# Edits to a minibinder against Entamoeba histolytica cysteine proteinase 1

The starting design is a helical minibinder of 74 residues that rests on cysteine proteinase 1 of Entamoeba histolytica, mainly through its first two helices.

Target sequence: APKAVDWRKKGKVTPIRDQGNCGSCYTFGSIAALEGRLLIEKGGDSETLDLSEEHMVQCTREDGNNGCNGGLGSNVYNYIMENGIAKESDYPYTGSDSTCRSDVKAFAKIKSYNRVARNNEVELKAAISQGLVDVSIDASSVQFQLYKSGAYTDKQCKNNYFALNHEVCAVGYGVVDGKECWIVRNSWGTGWGEKGYINMVIEGNTCGVATDPLYPTGVEYL

Starting design: ITAEELVYVLLQFIRRGESFFPEAAARLLEEYADQISEEILEKVRLELEDGSDRQKEKFRQFVEQYRKEKAARQ

Predicted structure:
Amino acid sequence: APKAVDWRKKGKVTPIRDQGNCGSCYTFGSIAALEGRLLIEKGGDSETLDLSEEHMVQCTREDGNNGCNGGLGSNVYNYIMENGIAKESDYPYTGSDSTCRSDVKAFAKIKSYNRVARNNEVELKAAISQGLVDVSIDASSVQFQLYKSGAYTDKQCKNNYFALNHEVCAVGYGVVDGKECWIVRNSWGTGWGEKGYINMVIEGNTCGVATDPLYPTGVEYL
Amino acid sequence: ITAEELVYVLLQFIRRGESFFPEAAARLLEEYADQISEEILEKVRLELEDGSDRQKEKFRQFVEQYRKEKAARQ
Repeated sequence: APKAVDWRKKGKVTPIRDQGNCGSCYTFGSIAALEGRLLIEKGGDSETLDLSEEHMVQCTREDGNNGCNGGLGSNVYNYIMENGIAKESDYPYTGSDSTCRSDVKAFAKIKSYNRVARNNEVELKAAISQGLVDVSIDASSVQFQLYKSGAYTDKQCKNNYFALNHEVCAVGYGVVDGKECWIVRNSWGTGWGEKGYINMVIEGNTCGVATDPLYPTGVEYL
Repeated sequence: ITAEELVYVLLQFIRRGESFFPEAAARLLEEYADQISEEILEKVRLELEDGSDRQKEKFRQFVEQYRKEKAARQ
């Protein structure tokens, strides 16, 4: 794997989003990975590609998700495999729970998704070198909430599977403050962290970044 | 940590309300209960006036736990 990767520098990462007052991180992390892989594999304009998180919030409850009260990116990908995903403009984000609309046109679809081997940072780097990767973390520390810049280390966060509670997207890795870091896209707007990103030190599976990574495969525009 | 930062952090934990709120609330109280005041709680309550019933309930539960832990420490 390369020493450093940053898909933002290659025009393969869409603008930072904001989930607002809704526990919908599982849609933002999973969709960011899908958007990035579409840009890498099929092209498009990173500034205008915008898939609907609202579609996934409202319509993946039968797949096991709970709207604004949490869910899993794997359930999002299962839905997209079967039904596709709409454009944001066709199913705009509200940040609240409502009923699933059945009248939206799918704009993109996936054939499957892969998981990266649990707790394997070497395989995670390899996956990130090929495209964006949906990752989950323990974001429940005050330190995470107040992150502003630089290399992030955290003595409070845990890394076991059952401690994972926030879904985000790895867009690269590289050196920050002399430490190798995952470059991680959050969904709390550009005012949080480094313009919406956090650099999480690659050391001992920090906050569980490598515990449960996944990414969509067979991505296509419809 | 400042009072403004405590208000911000508690609001973030409540508003983004996924599975991490119980763990986050416990960690916040473990580390910062002595720095949380009724004034801070009132500021958070005011910020949640236009929030969902679920957010208000999470805040109510947090306040109950805070008051129990504060009393137990004194």

All structures are predicted, and the changes in binding come from computational assessment of those structures, not from measurement.

The binder's Ile1, Glu5, Tyr8 and Val9 gather around target Leu146, while Val9 and Tyr32 cover target Val142. In the loop after helix 1, Arg16 pairs with target Asp18. On helix 2, Phe20 meets target Asn165 and Arg27 pairs with target Asp138. Arg54 reaches from helix 4 to target Asn69.

## Ile1→Leu + Arg15→Thr + Arg16→Leu

For this candidate, the interface is predicted to bind far worse than the starting design's, and no reliable placement emerges. Originally, Ile1 lies against target Leu146, Arg15 against target Asn21, and Arg16 against target Gln19 and Trp188. Leucine cannot replace Arg16's salt bridge to target Asp18, which may contribute, but the edits are not separated. The starting design remains the running best.

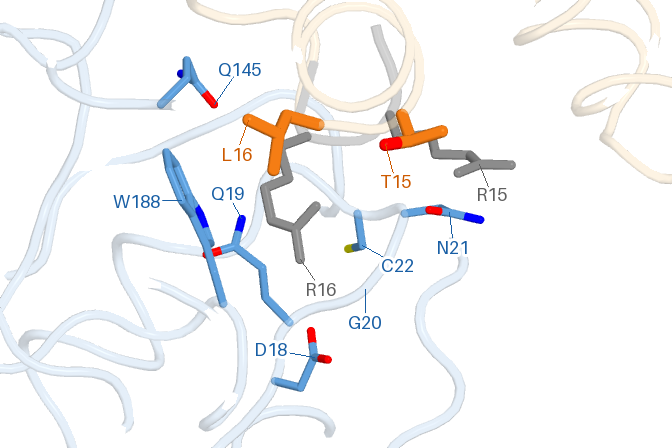
Arg16→Leu and Arg15→Thr, with old side chains gray and new ones orange, beside target Asp18, Asn21 and Trp188 in blue. These views use one predicted model apiece and draw its polar contacts as dashes; the text goes by what most predictions agree on, which may be fewer bonds.

## Arg15→Asn + Glu23→Asn + Gln55→Tyr

After these edits, the binder is expected to hold the target far more loosely than the running best does, and its position is again uncertain. Glu23 and Gln55 only graze the target beforehand, whereas Arg15 rests on target Asn21. Both candidates so far replace Arg15, suggesting without proving that this long, positive side chain matters at the end of helix 1.

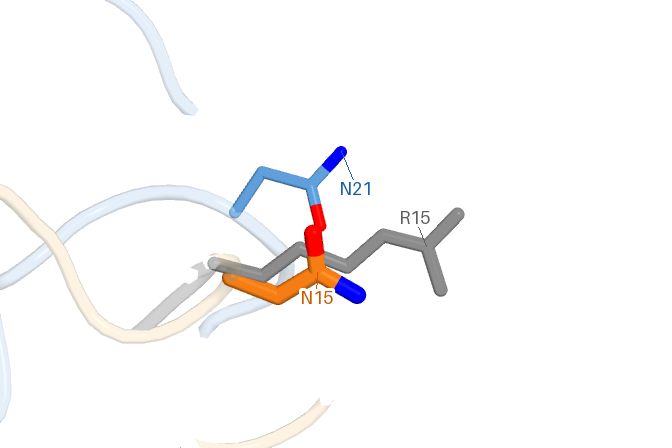
Arg15→Asn beside target Asn21.

## Phe13→Gln + Glu23→Asn + Ala24→Ser

These edits likely make a looser binder than the running best. On helix 1, Phe13 lies against target Ser140 and Gln145, which Gln13 only brushes. Asn23 has no lasting contact, while Ser24 stays against target Ser140. Losing the aromatic surface may be costly, though Arg16's salt bridge to target Asp18 also disappears.

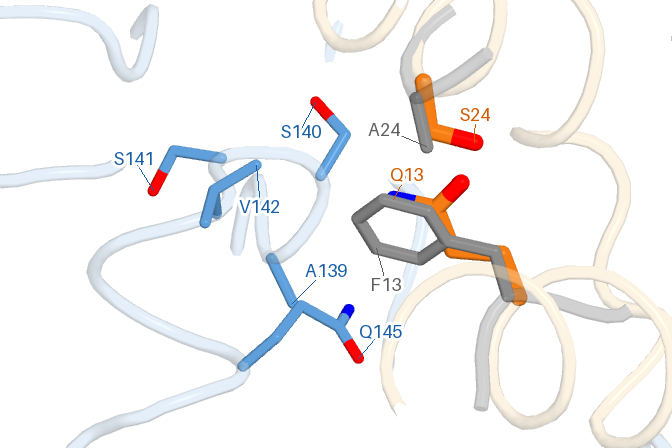
Phe13→Gln and Ala24→Ser near target Ser140, Val142 and Gln145.

## Gln12→Asn + Glu23→Ala + Glu31→Asn

In the model, this combination leaves the stability of the complex essentially unchanged. Asn12 on helix 1 turns a marginal contact with target Gln145 into a hydrogen bond, while Asn31 on helix 2 gives up one to target Gln156. Ala23 remains peripheral. The gain and loss plausibly cancel, and the edits are not kept.

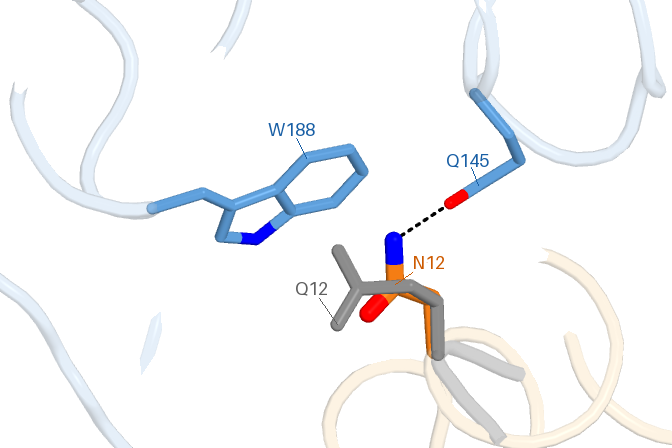
Gln12→Asn with target Gln145 and Trp188.

## Arg16→Lys + Arg27→His + Gly51→Glu

This candidate's interface is computed to bind about as well as the running best's. Lys16 preserves the salt bridge to target Asp18 and adds a hydrogen bond to the backbone of target Gly20. His27 trades arginine's salt bridge and hydrogen bonds for simple packing, but removes a positive charge from beside target Lys158. Glu51, in a loop, gains a hydrogen bond to target Asn21. These exchanges appear to balance, and none is retained.

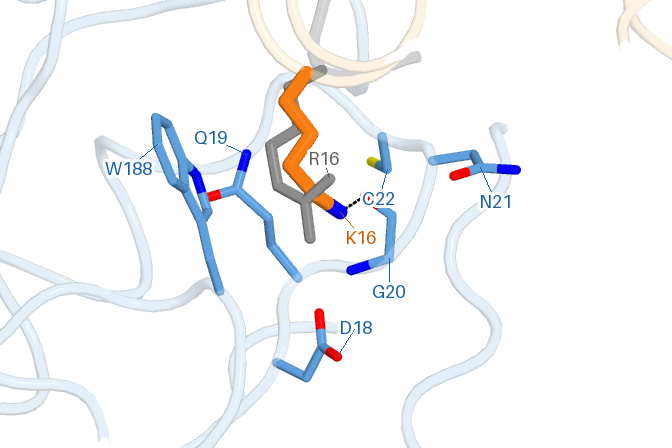
Arg16→Lys among target Asp18, Gly20 and Trp188.

## Gln12→Arg + Phe13→Met + Arg54→Asn

With these edits, the modelled binder holds on about as tightly as the running best, which stays in place. Arg12 hydrogen-bonds to target Gln145 and lies against target Trp188, an aromatic partner that suits its flat, charged tip. Met13 and Asn54 lose their predecessors' contacts, perhaps offsetting that gain.

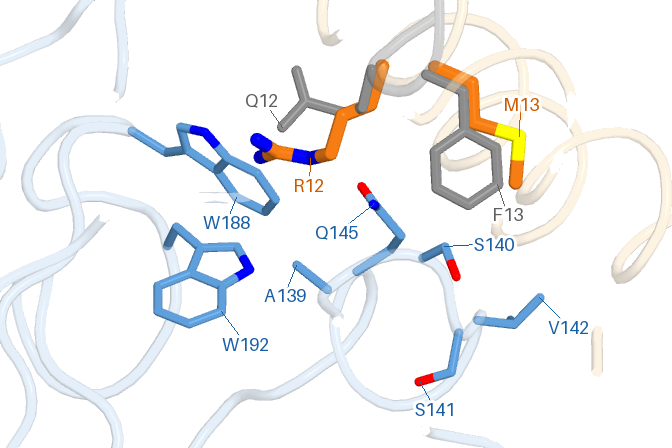
Gln12→Arg and Phe13→Met near target Ser140, Gln145 and Trp188.

## Arg16→Trp + Arg27→Tyr + Glu31→His

These edits are predicted to make the binder slightly looser than the running best. Trp16 hydrogen-bonds to target Asp18 and lies against target Trp188, Tyr27 meets target Val142 and Gln156, and His31 loses the bond to target Gln156. The new rings may nearly compensate for the two salt bridges removed with the arginines.

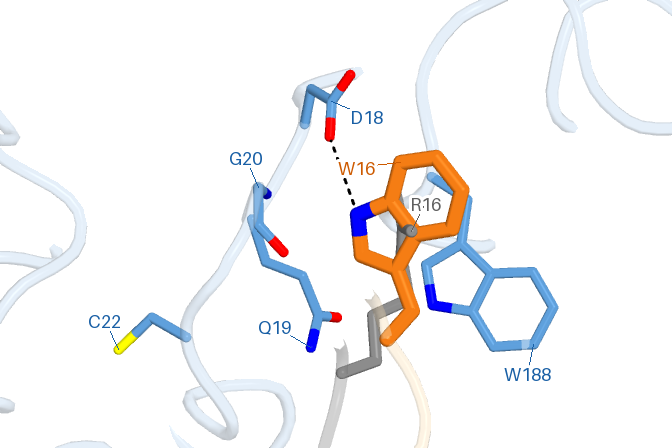
Arg16→Trp with target Asp18, Gln19, Gly20 and Trp188.

## Arg16→Lys + Ser19→Arg + Arg27→His

The computed outcome is a large stabilization of the complex, and all three edits enter the running best. Ser19, early in helix 2, scarcely reaches target Asn165. The longer Arg19 extends to target Leu72, forms a salt bridge with target Glu167, and hydrogen-bonds to target Ser136 and the backbone of target Leu164.

Lys16 bonds to the backbone of target Gly20 and His27 rests on target Lys158, neither keeping its predecessor's salt bridge. Binder Phe13 leaves the interface. Because Lys16 and His27 bring no net gain alongside Glu51, Arg19 is the likeliest contributor, although it may depend on them.

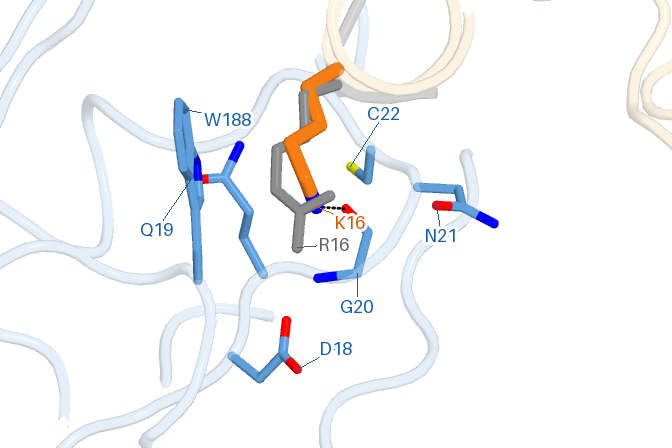
Arg16→Lys beside target Asp18, Gly20 and Trp188.

## Phe13→Ser + Glu23→Ala + Ala72→Arg

For this candidate, the interface is predicted to bind better, making it the running best. Ser13 and Ala23 only skim the target, and position 72 on helix 4 stays out of contact. The binder shifts, however, bringing Phe20 onto target Ala139 and Ser140. Smaller side chains at 13 and 23 may leave room for this seating.

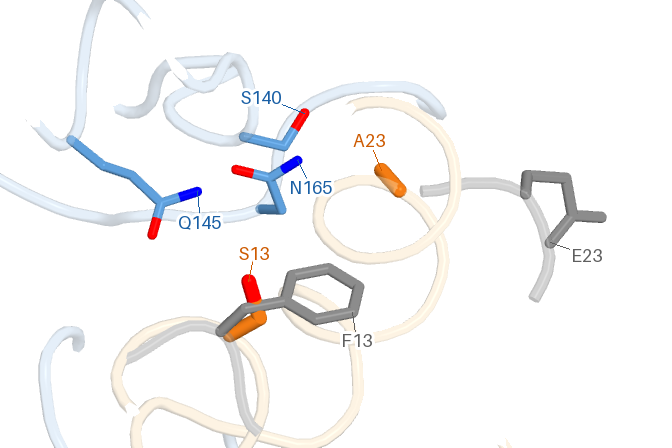
Glu23→Ala and Phe13→Ser near target Ser140, Gln145 and Asn165, with the old binder superimposed on the new pose.

## Phe20→Gln + Ala24→Tyr + Tyr32→Arg

After these helix 2 edits, the binder is expected to grip far more loosely than the running best, and it cannot be placed with confidence. Beforehand, Phe20 nestles among target Ala139, Ser140, Gln145, Asn165 and Trp188, and Tyr32 covers target Val142. Polar replacements could undo that packing, while a bulky Tyr24 could crowd target Ser140.

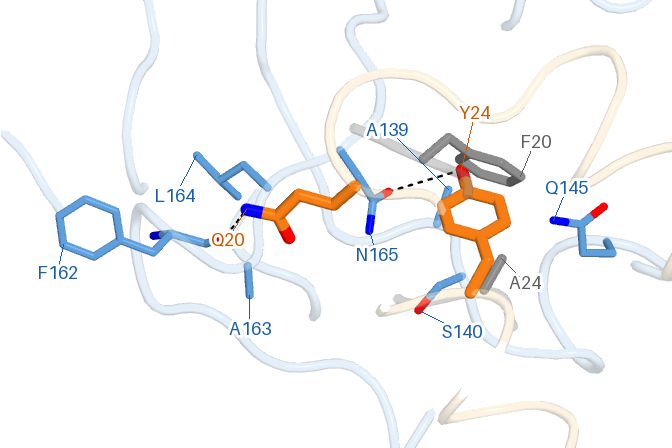
Phe20→Gln and Ala24→Tyr near target Ala139, Ser140 and Asn165, with the old binder overlaid on the new pose.

## Phe20→Val + Ala24→Ser + His27→Ser

Relative to the running best, these edits give a far looser binder in the prediction. Val20 keeps target Ser140 and Asn165 but no longer reaches target Ala139, Gln145 or Trp188. Ser27 loses histidine's hydrogen bond to target Ser140. Ser24 adds bonds to target Gln145 and the Ser140 backbone, apparently too little to repay the loss of both rings.

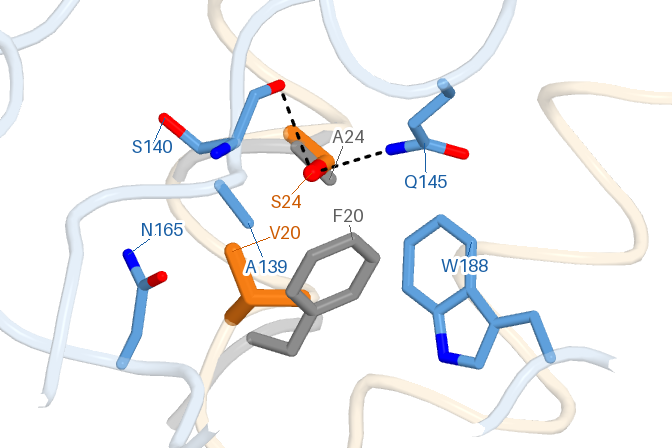
Phe20→Val and Ala24→Ser with target Ser140, Gln145, Asn165 and Trp188.

## Gln12→Arg + Ala23→Glu + His27→Arg

This combination destabilizes the modelled complex relative to the running best. Arg12 settles against target Gln145 and Trp188, Glu23 meets target Ser140, and Arg27 regains its salt bridge to target Asp138. These added contacts do not explain the decline. Renewed repulsion between Arg27 and target Lys158 may contribute, as may Arg54's lost packing against target Asn69.

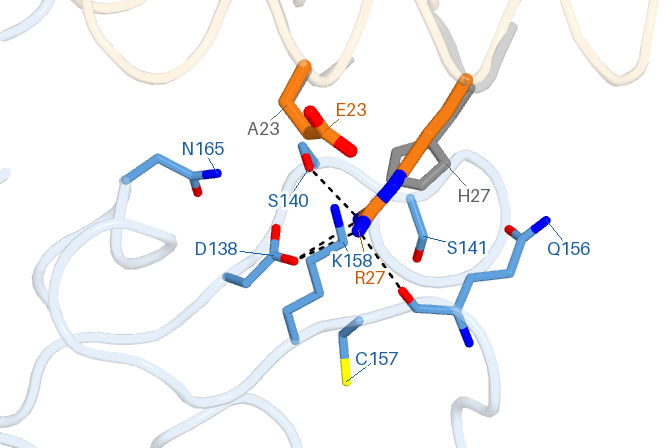
His27→Arg and Ala23→Glu near target Asp138, Ser140, Gln156 and Lys158.

## Gln12→Asn + Pro22→Glu + Ser37→Thr

The interface of this candidate is computed to bind better, and all three edits join the running best. Asn12 hydrogen-bonds to target Gln145, which Gln12 only brushes, and Arg54 gains a salt bridge to target Asp97. Positions 22 in helix 2 and 37 in a loop make no lasting contact before or after. Since Asn12 forms the same bond in an earlier, neutral candidate, context or indirect effects of the other edits may matter.

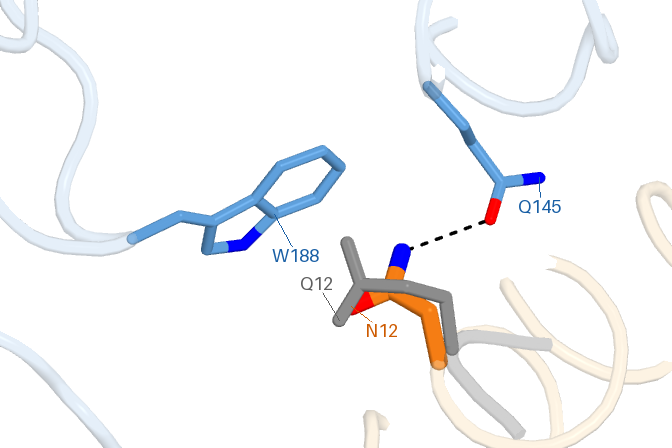
Gln12→Asn beside target Gln145 and Trp188.

## Glu31→Asn + Glu47→Gln + Gly51→Glu

Following these edits, the predicted hold is about as tight as the running best's, and they are not retained. Asn31 maintains the hydrogen bond to target Gln156, suggesting that this contact needs no charge. Position 47 on helix 3 stays off the interface, and Glu51 merely grazes target Asn21.

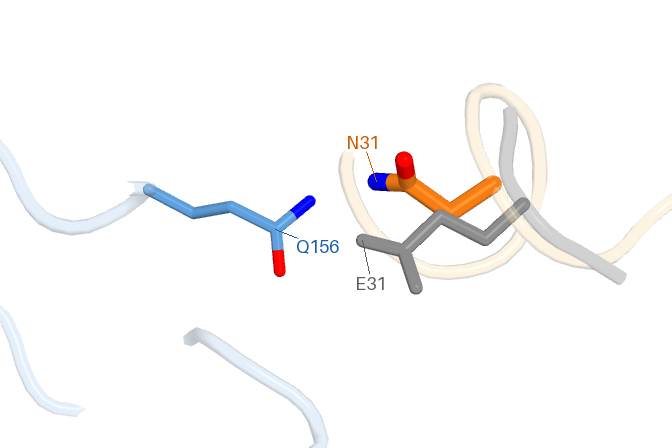
Glu31→Asn with target Gln156.

## Lys16→Phe + Glu31→His + Lys58→Ser

These edits are expected to make the binder neither tighter nor looser, so the running best stands. Phe16 stays against target Gln19 and Trp188 but lacks lysine's bond to target Gly20. His31 still bonds to target Gln156, while Ser58 on helix 4 loses target Asn69. Binder Arg15 now pairs with target Asp18, possibly compensating.

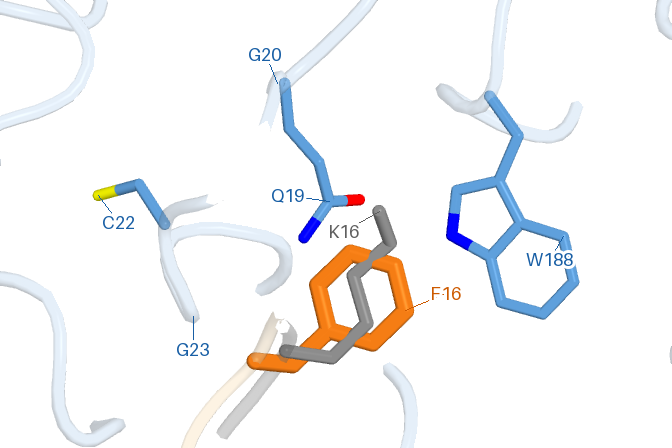
Lys16→Phe among target Gln19, Gly20, Gly23 and Trp188.

## Val9→Gln + His27→Asn + Arg54→Thr

The predicted outcome is a large destabilization relative to the running best, with no dependable bound arrangement. Gln9 puts a polar amide where valine meets the hydrophobic target residues Val142 and Leu146. Asn27 removes the ring lying on target Ser140 and Ser141, and Thr54 cannot form a salt bridge with target Asp97. Any of these could contribute.

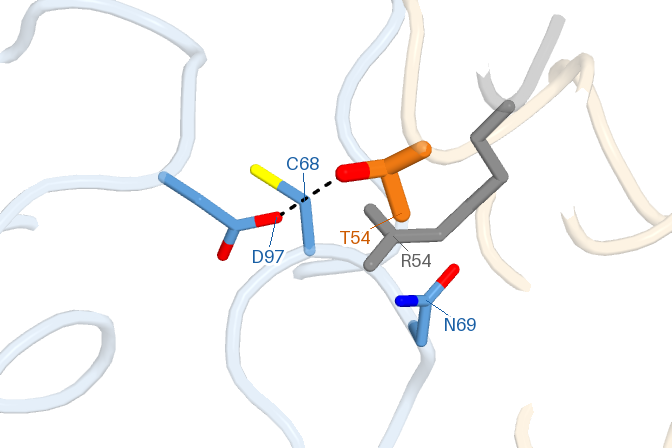
Arg54→Thr near target Cys68, Asn69 and Asp97.

## The resulting design and the target's preferences

The best design overall carries Gln12→Asn + Phe13→Ser + Arg16→Lys + Ser19→Arg + Pro22→Glu + Glu23→Ala + Arg27→His + Ser37→Thr + Ala72→Arg. It is predicted to bind far better than the starting design, through a confidently modelled interface.

Final sequence: ITAEELVYVLLNSIRKGERFFEAAAAHLLEEYADQITEEILEKVRLELEDGSDRQKEKFRQFVEQYRKEKARRQ

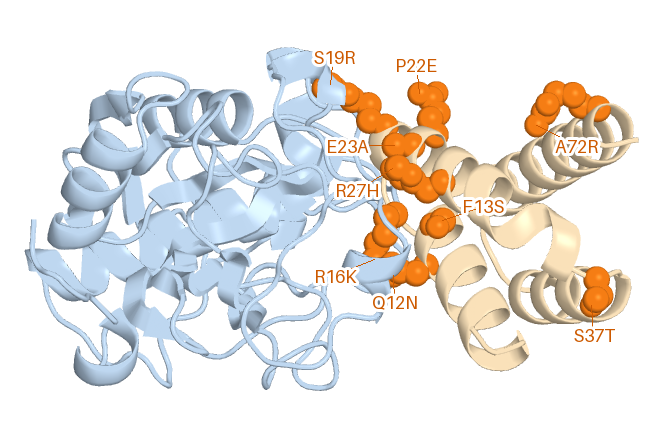
The whole final complex, with the target pale blue, the binder pale orange and side chains that differ from the start as orange spheres.

Because the edits come in groups, preferences at single positions are inferences. The predictions favor two hydrophobic anchors: Val9 and its neighbours, with Tyr32, over target Val142 and Leu146, and an aromatic ring at binder position 20 reaching target Ala139 and Trp188. Small residues at binder positions 13, 23 and 24 suit this seating.

Around the anchors, they favor a long hydrogen-bond donor at 19, where arginine finally engages the backbone of target Phe162 and Leu164. Asn12 suits target Gln145, His27 suits target Ser140, Arg15 lies on target Asn21, and a positive Arg54 complements target Asp97. Binder positions 16 and 31 appear more tolerant.

The predictions disfavor combinations that replace Arg15, shrink Phe20, make positions 9 or 20 polar, enlarge Ala24 to tyrosine, or return arginine to position 27 beside target Lys158.